A protein surface that mixes charged side chains with small nonpolar patches poses a chemical problem: a binder must cover the patches while compensating the polar groups that it removes from water. Here that surface belongs to a bacterial antibiotic biosynthesis monooxygenase, and the binder is an antibody Fv. All structures and binding outcomes are computed rather than measured.

Target: MPVFRLTEFTSRDMSKMVEFAETIREEVAAAGAEFIDVISVGEGKGIVIAKYATQAKMEAATEINKAAFGKMIAAGIVDSDSIRGQSGEITFSF

Starting design: VH: QVQLVQSGAEVKKPGASVKVSCKASGYTFTDYLMHWVRQAPGQGLEWMGYIDPEDGETKYNEKFKGKATMTSDTSASTAYMELSSLRSDDTAVYYCARGIHSGWGGFAYWGQGTTVTVSS VL: DIVMTQSPSTLSASVGDRVTITCKASQSELGEPAWYQQKPGKAPKLLISDVTTLQSGVPSRFSGSGSGTEFTLTISSLQPDDFATYFCQQEYYGVYTFGQGTKLEIK

The predicted pose of the binder on its target:
């Protein structure tokens, strides 16, 4: 059963977050997601949207995802206190 | 409801091997990692590694690489952990465990534990 | 290597007491610790996931808090059923690490 992971965060500078994300593209690709997108929802807020084939694949990706956020926090790009995640299975698809 | 039922206690001599089983029910076996956790007598909990039953991928705590081998049989909804070249300090209770449905972590479901005693 | 250090190692308390158990990570990381209760001869029971999320069937007297490198489990009014060993646990760099445990004993 496919699952989505949604991770909210706040960034002081979304342009710098995007620049940094380019530097870790290969590392993040190893997470095994079907896709990972980052969207801006305004006022320095962003959401990471990732799809995994199973819950197991999402759990196995935690190391890479935490390392990526850890680097962005250390660079001062993301507020550590702003990070909130949730996940769920697809209930319905059109 | 989710259940993890492990094989029974084992007594082994140094140098032998042992294979512990963990039969899962109440959920789709291939959708969740199966973790293994060790607890030596009077000691704390120690994560050993996991297997993804969907594709057989494993990740081991470095401490247990070469000691533990994790496998699964999807047709039987059963995970296995084999310990090789047993020593007396491998005496412990071994648990299988599965994570919560959502969130970042936490092992919501545990087997009852399998006691492995290694003595000469 | 990341070390999870619990304090205290042993805690003596009376029914009705408020108790706090602390778990410290050796480095600053994205912390999402879980807390477990274990009674002799039994498998651990998950109480709290993701720092603060109370698991189904766990009494509301249990709560979790913390951020950065320091996290706490609080029991607001200790009951007889709460005398057990408590563990924190977190994933760091692909390794799942447990604290060494805190034994909660009746005074």
């Amino acid at each position: 059963m496919p699952v989505f992971r949604l991770t909210e965060f706040t960034s002081r500078d979304m342009s710098k977050m995007v620049e940094f994300a380019e530097t870790i593209r290969e590392e993040v690709a190893a997470a095994g997601a079907e896709f990972i997108d980052v969207i801006s929802v305004g006022e320095g807020k962003g959401i990471v949207i990732a799809k995994y084939a199973t819950q197991a694949k999402m759990e196995a990706a935690t190391e890479i995802n935490k390392a990526a956020f850890g680097k962005m926090i250390a660079a001062g790009i993301v507020d550590s206190d702003s990070i909130r995640g949730q996940s769920g299975e697809i209930t319905f698809s059109f | 409801q989710v259940q993890l039922v492990q094989s029974g206690a084992e007594v082994k001599k140094p140098g032998a091997s042992v294979k512990v089983s963990c039969k899962a029910s109440g959920y789709t076996f291939t959708d969740y990692l199966m973790h293994w956790v060790r607890q030596a007598p009077g000691q704390g909990l120690e994560w050993m590694g996991y297997i993804d039953p969907e594709d057989g991928e494993t990740k081991y705590n470095e401490k247990f690489k070469g000691k533990a081998t994790m496998t699964s049989d999807t047709s039987a909804s059963t995970a296995y952990m084999e310990l090789s070249s047993l020593r007396s300090d491998d005496t412990a209770v071994y648990y299988c465990a599965r994570g919560i449905h959502s969130g970042w972590g936490g092992f919501a479901y545990w087997g009852q534990g399998t006691t492995v005693t290694v003595s000469s | 290597d990341i070390v999870m250090t619990q304090s205290p190692s042993t805690l003596s308390a009376s029914v009705g007491d408020r108790v706090t158990i602390t778990c410290k990570a050796s480095q600053s990381e994205l912390g999402e610790p879980a807390w477990y209760q274990q009674k002799p001869g039994k498998a651990p029971k998950l109480l709290i996931s993701d720092v603060t999320t109370l698991q189904s069937g766990v009494p509301s007297r249990f709560s979790g808090s913390g951020s950065g490198t320091e996290f706490t489990l609080t029991i607001s009014s200790l009951q007889p059923d709460d005398f057990a060993t408590y563990f924190c646990q977190q994933e760091y760099y692909g390794v799942y690490t447990f604290g060494q445990g805190t034994k909660l004993e009746i005074k």

Numbering is sequential along each chain. Antibody residues are marked heavy or light, and all others belong to the target. Each mutant is built on and compared with the running best, initially the starting design.

## Mutant 1

Heavy p.Asp31Gly/p.Ser102Arg/p.Gly103Ala is combined with light p.Tyr96His. Heavy Asp31, in CDR-H1, hydrogen-bonds to the backbone of Met1, Gln55 and Ala56, while the other three residues only graze the target. The combination is predicted to be severely damaging. No reliable complex emerges, and the loss cannot be assigned to one edit.

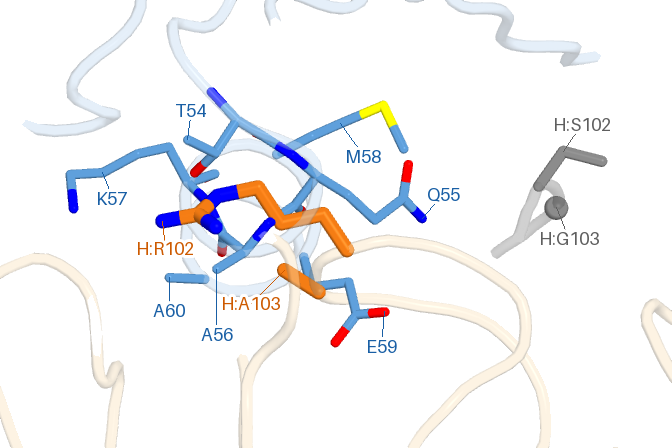
Heavy p.Ser102Arg/p.Gly103Ala is overlaid on the earlier pose beside Thr54 to Ala60, with old side chains gray, new ones orange and target residues blue. In every panel, a dashed line is a polar contact in that particular model; the text follows the consensus of the predictions, so the two can differ.

## Mutant 2

Heavy p.Asp31Ser alone shortens the side chain that bonds to the Met1 backbone. The calculation strongly disfavors it. The antibody can no longer be placed with confidence, perhaps because serine cannot reach Met1.

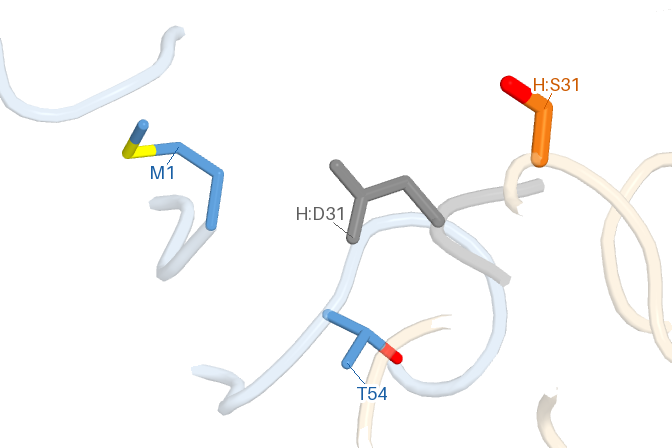
Heavy p.Asp31Ser is shown with Met1 and Thr54.

## Mutant 3

Heavy p.Leu33Tyr/p.Glu54Asp/p.Gly99Ser accompanies light p.Gln55Ala. Heavy Leu33 rests against helix residues Ala56, Glu59 and Ala60, heavy Glu54 pairs with Lys57, and the other two lack stable contacts. These edits are predicted to impair binding greatly. The resulting geometry is uncertain, so crowding of the helix by tyrosine is only one possible cause.

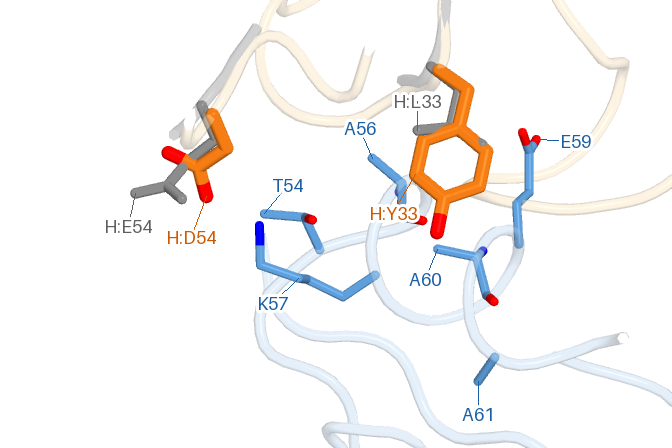
Heavy p.Leu33Tyr/p.Glu54Asp is superimposed on the earlier pose near Ala56, Lys57, Glu59 and Ala60.

## Mutant 4

Heavy p.Leu33Lys/p.Gly103Arg replaces the same leucine and a CDR-H3 glycine that brushes Met58 and Ser87. This pair is heavily disfavored by the calculation. No dependable binding mode results; two long cationic side chains may be difficult to accommodate so close to the target.

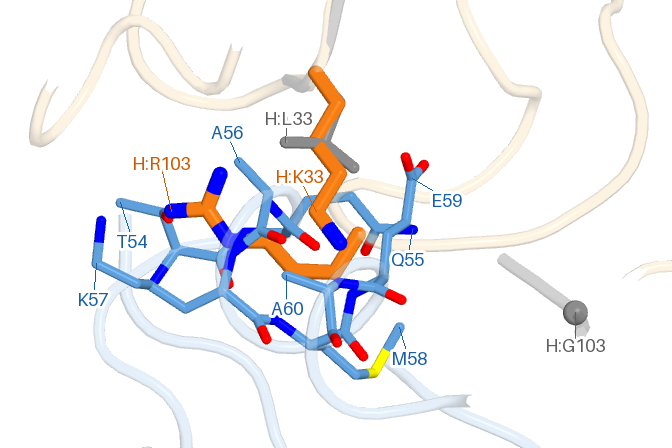
Heavy p.Leu33Lys/p.Gly103Arg is placed on the earlier pose alongside Thr54 to Ala60.

## Mutant 5

Heavy p.Glu54Asp and light p.Glu91Leu alter the salt-bridge partners of Lys57 and Lys66, respectively. They are predicted to improve binding, and both enter the running best. Heavy Asp54 keeps its bridge. Light Leu91, in CDR-L3, gives up its bridge but retains a backbone hydrogen bond to Lys66 and packs against Thr62, while heavy His101 loses its packing on Glu89. Covering Thr62 may be worth more than the lost ion pair, although neither edit is tested alone.

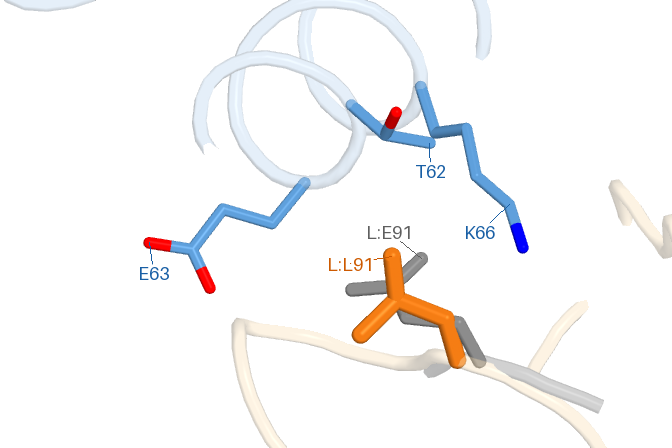
Light p.Glu91Leu is shown with Thr62, Glu63 and Lys66.

## Mutant 6

Light p.Glu32Phe replaces a CDR-L1 glutamate in marginal contact with Lys66. The edit is predicted to be advantageous and is carried forward. The ring lies against Ile83, heavy Trp104 gains contact with Thr7, and light Leu91 reaches Glu63. This added packing plausibly outweighs the lost contacts of light Tyr93 with Ala67 and light Tyr96 with Glu59.

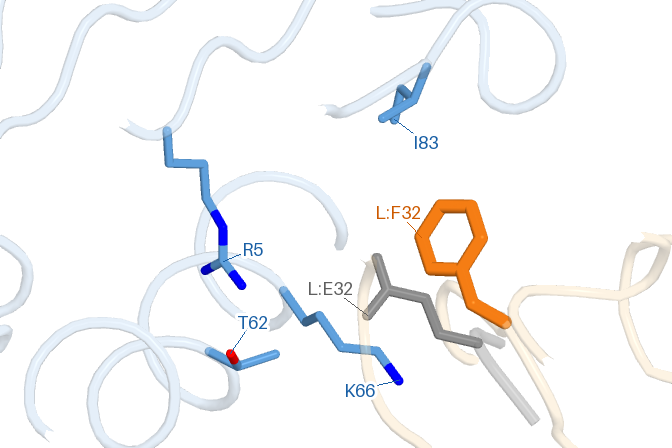
Light p.Glu32Phe appears among Arg5, Thr62, Lys66 and Ile83.

## Mutant 7

Heavy p.Ile100Arg/p.His101Asp is joined by light p.Glu29Asp/p.Phe32Glu. Both heavy residues bond to Gln55 through their backbones, light Glu29 skims Lys66, and light Phe32 covers Ile83. The calculation favors the set, which becomes the running best.

Light Asp29 now forms a salt bridge with Lys66, while the restored light Glu32 makes no lasting contact. The backbone of heavy Gly103 takes over bonding to Gln55, heavy Trp104 exchanges Thr7 and Lys66 for Arg5 and Met58, and heavy His35 loses a bond to Glu59. The new bridge and rearranged CDR-H3 contacts may together offset the loss of phenylalanine.

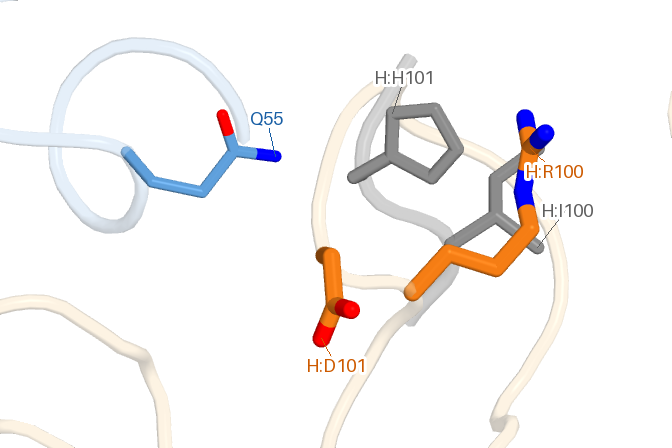
Heavy p.Ile100Arg/p.His101Asp is shown beside Gln55.

## Mutant 8

Heavy p.Leu33Trp enlarges the residue facing Ala56, Glu59 and Ala60, and light p.Leu91Glu removes the leucine on Thr62. Binding is predicted to be sharply impaired. Tryptophan meets the same three residues, while glutamate regains the Lys66 bridge without the Thr62 packing or backbone bond. Heavy Trp104 also leaves Thr62, so both uncovering this threonine and added bulk at the helix may contribute.

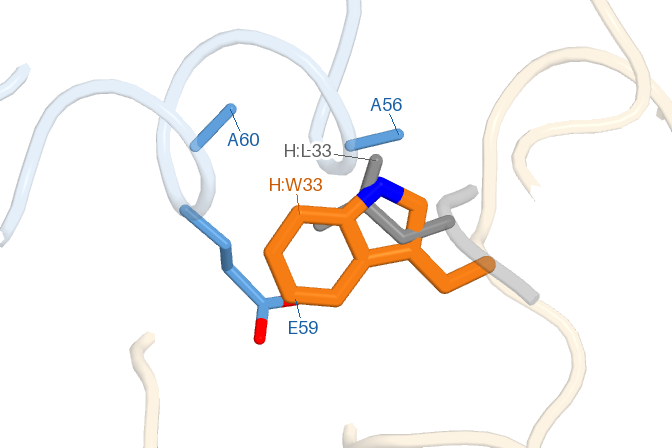
Heavy p.Leu33Trp is drawn with Ala56, Glu59 and Ala60.

## Mutant 9

Heavy p.Asp31Tyr and light p.Asp29Ile replace the aspartates that engage Met1 and Lys66. Together they are predicted to be damaging. Tyrosine preserves the hydrogen bonds and adds packing on Met1 and Thr54, whereas isoleucine disengages and light Glu32 pairs with Lys66 instead. That substitute bridge may be poorer, but the contacts do not clearly explain the result.

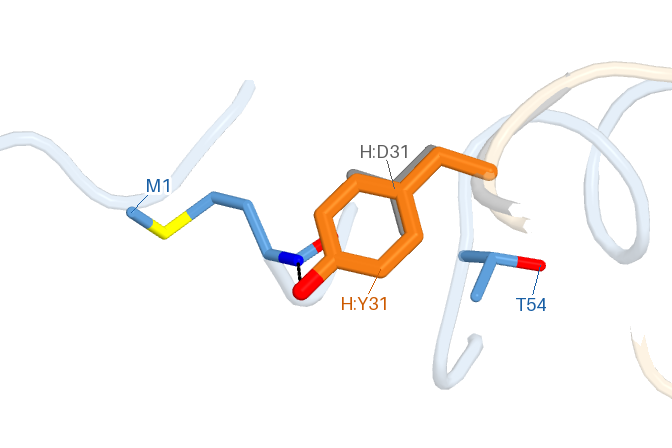
Heavy p.Asp31Tyr appears beside Met1 and Thr54.

## Mutant 10

Heavy p.Thr30Leu/p.His35Asn/p.Asp52Met/p.Asp101Thr removes the salt bridge from heavy Asp52 to Lys57 and changes three residues lightly touching Thr54, Glu59 and Gln55. The mutant is disfavored by the calculation. Methionine packs against Lys57 without balancing its charge, which is one plausible cause. Despite new contacts with Thr54 and Ser87, heavy Asp31 also loses its bond to Gln55 and heavy Trp104 its packing on Thr62.

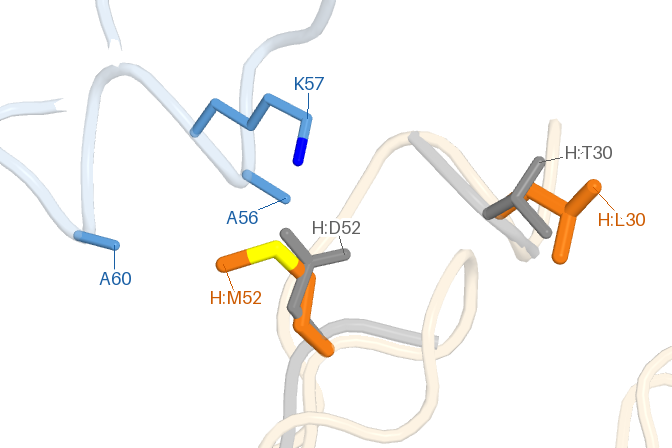
Heavy p.Thr30Leu/p.Asp52Met is shown with Ala56, Lys57 and Ala60.

## Mutant 11

Heavy p.Trp104Gln replaces the CDR-H3 indole that spans Arg5, Met58, Thr62 and the strand from Gly85 to Ser87. It is predicted to impair binding. Glutamine packs against and hydrogen-bonds to the first three but loses the strand segment, suggesting that polar bonds do not make up for the broad aromatic face.

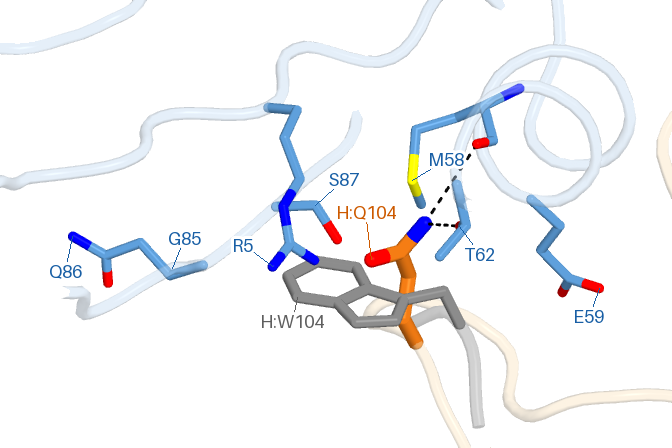
Heavy p.Trp104Gln is drawn among Arg5, Met58, Thr62 and Gly85 to Ser87.

## Mutant 12

Heavy p.Tyr50Gln/p.Gly103Leu changes a CDR-H2 tyrosine resting on Ala60 and the glycine whose backbone bonds to Gln55 and Ser87. The calculation disfavors the pair. Glutamine loses Ala60, and leucine takes over Arg5, Met58 and Gly85 from heavy Trp104. The leucine thus appears to compete for surface that is already covered.

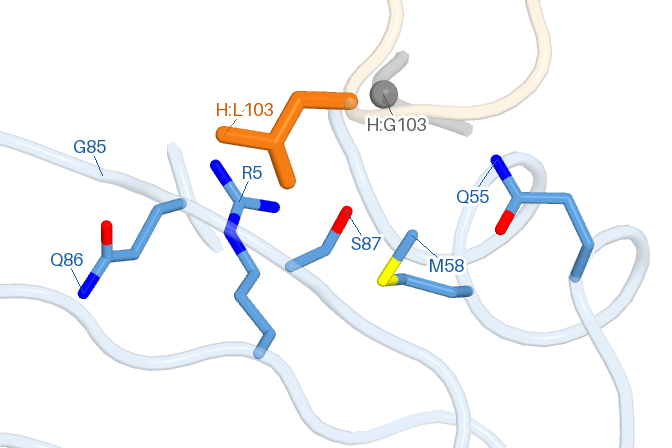
Heavy p.Gly103Leu is shown with Arg5, Gln55, Met58 and Gly85 to Ser87.

## Mutant 13

Heavy p.Tyr32His/p.Leu33Ala shrinks the residues lying against Gln55 and against Ala56, Glu59 and Ala60. The predicted effect is damaging. Histidine maintains the Gln55 contact, but alanine scarcely reaches even Ala56, making lost helix packing the likelier cause.

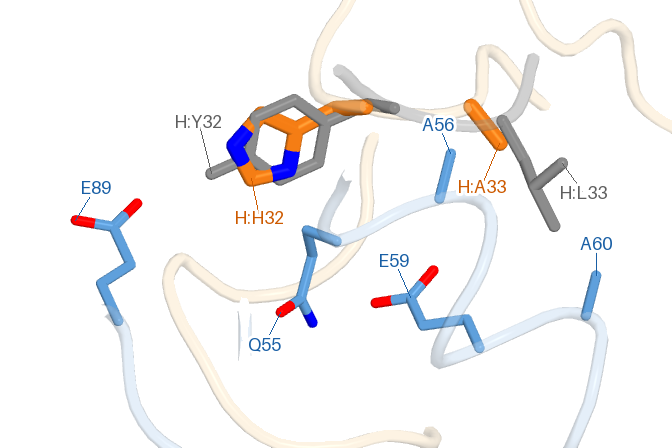
Heavy p.Tyr32His/p.Leu33Ala appears with Gln55, Ala56, Glu59 and Ala60.

## Mutant 14

Heavy p.Leu33Asn presents a polar side chain of similar size to the same helical patch. This single edit is predicted to impair binding. Asparagine hydrogen-bonds to Glu59 and the Ala56 backbone, and heavy His35 and light Tyr96 also bond to Glu59. However, it packs only on Ala56, and heavy Trp104 loses Thr62. The patch seems to reward nonpolar fit over additional hydrogen bonds.

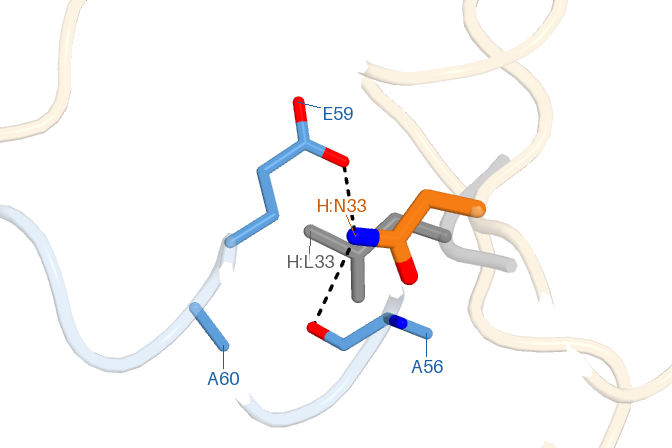
Heavy p.Leu33Asn is shown beside Ala56, Glu59 and Ala60.

## Mutant 15

Heavy p.Tyr50Leu/p.Asp52Tyr alters both the ring on Ala60 and an acid paired with Lys57. These edits are predicted to be highly damaging. The model yields no trustworthy arrangement, so lost charge pairing and misplaced bulk in CDR-H2 remain conjectures.

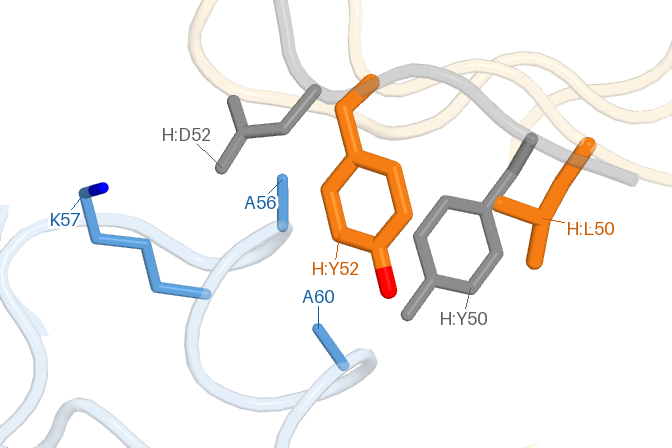
Heavy p.Tyr50Leu/p.Asp52Tyr is drawn with Ala56, Lys57 and Ala60.

## Mutant 16

Heavy p.Gly99His adds a side chain at the base of CDR-H3, where glycine just meets Glu59. It is strongly disfavored by the calculation. The new ring packs on Glu59 and heavy His35 bonds to that residue, while heavy Trp104 loses Met58. These modest changes hardly explain so large an effect; the loop may need the small size or backbone freedom of glycine.

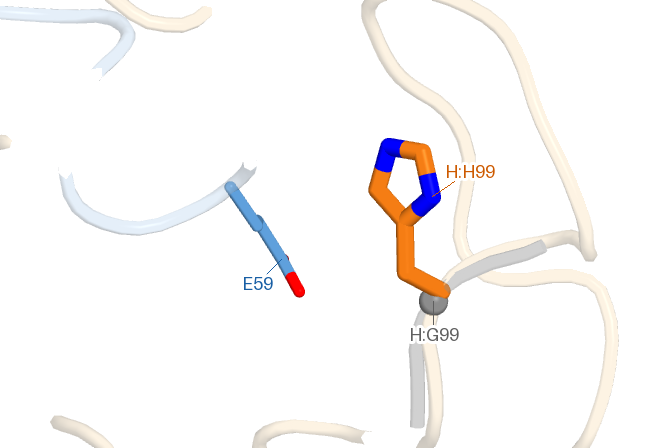
Heavy p.Gly99His is shown next to Glu59.

## Requirements of the site

Mutant 7 is the best design overall and is predicted to bind far better than the start. It carries heavy p.Glu54Asp/p.Ile100Arg/p.His101Asp and light p.Glu29Asp/p.Glu91Leu, and its interface is modelled with confidence.

Final design: VH: QVQLVQSGAEVKKPGASVKVSCKASGYTFTDYLMHWVRQAPGQGLEWMGYIDPDDGETKYNEKFKGKATMTSDTSASTAYMELSSLRSDDTAVYYCARGRDSGWGGFAYWGQGTTVTVSS VL: DIVMTQSPSTLSASVGDRVTITCKASQSDLGEPAWYQQKPGKAPKLLISDVTTLQSGVPSRFSGSGSGTEFTLTISSLQPDDFATYFCQQLYYGVYTFGQGTKLEIK

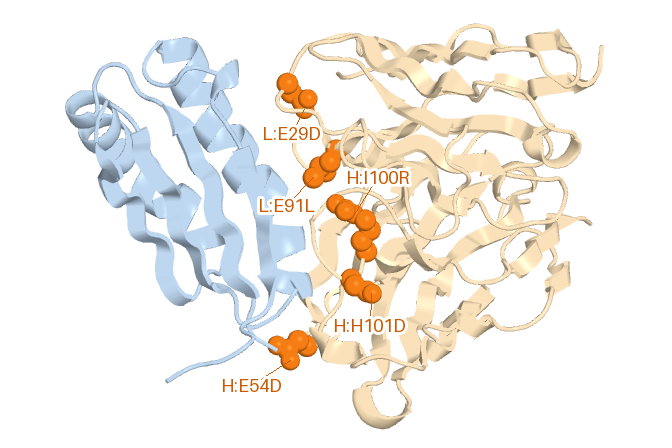
The final complex shows the target in pale blue and the antibody in pale orange, with side chains that differ from the start as orange spheres.

The predictions favor nonpolar packing flanked by complementary charges. Heavy Leu33 and Tyr50 cover the helix around Ala60, heavy Trp104 spans helix and strand, light Leu91 covers Thr62, and light Leu30 meets Ile73 and Ile83. Around them, heavy Asp52, Asp54 and Asp55 pair with Lys57, light Asp29 with Lys66, and heavy Lys59 with Glu63, while heavy Asp31 hydrogen-bonds to the target backbone.

Single edits give the clearest support for keeping heavy Asp31, the medium-sized aliphatic heavy Leu33, the minimal heavy Gly99 and the aromatic heavy Trp104; the other preferences rest on combined edits or modelled contacts. The calculations argue against crowding heavy positions 99 and 103, removing acids from around Lys57, and exchanging well-fitted hydrophobic side chains for polar ones, even where new hydrogen bonds form.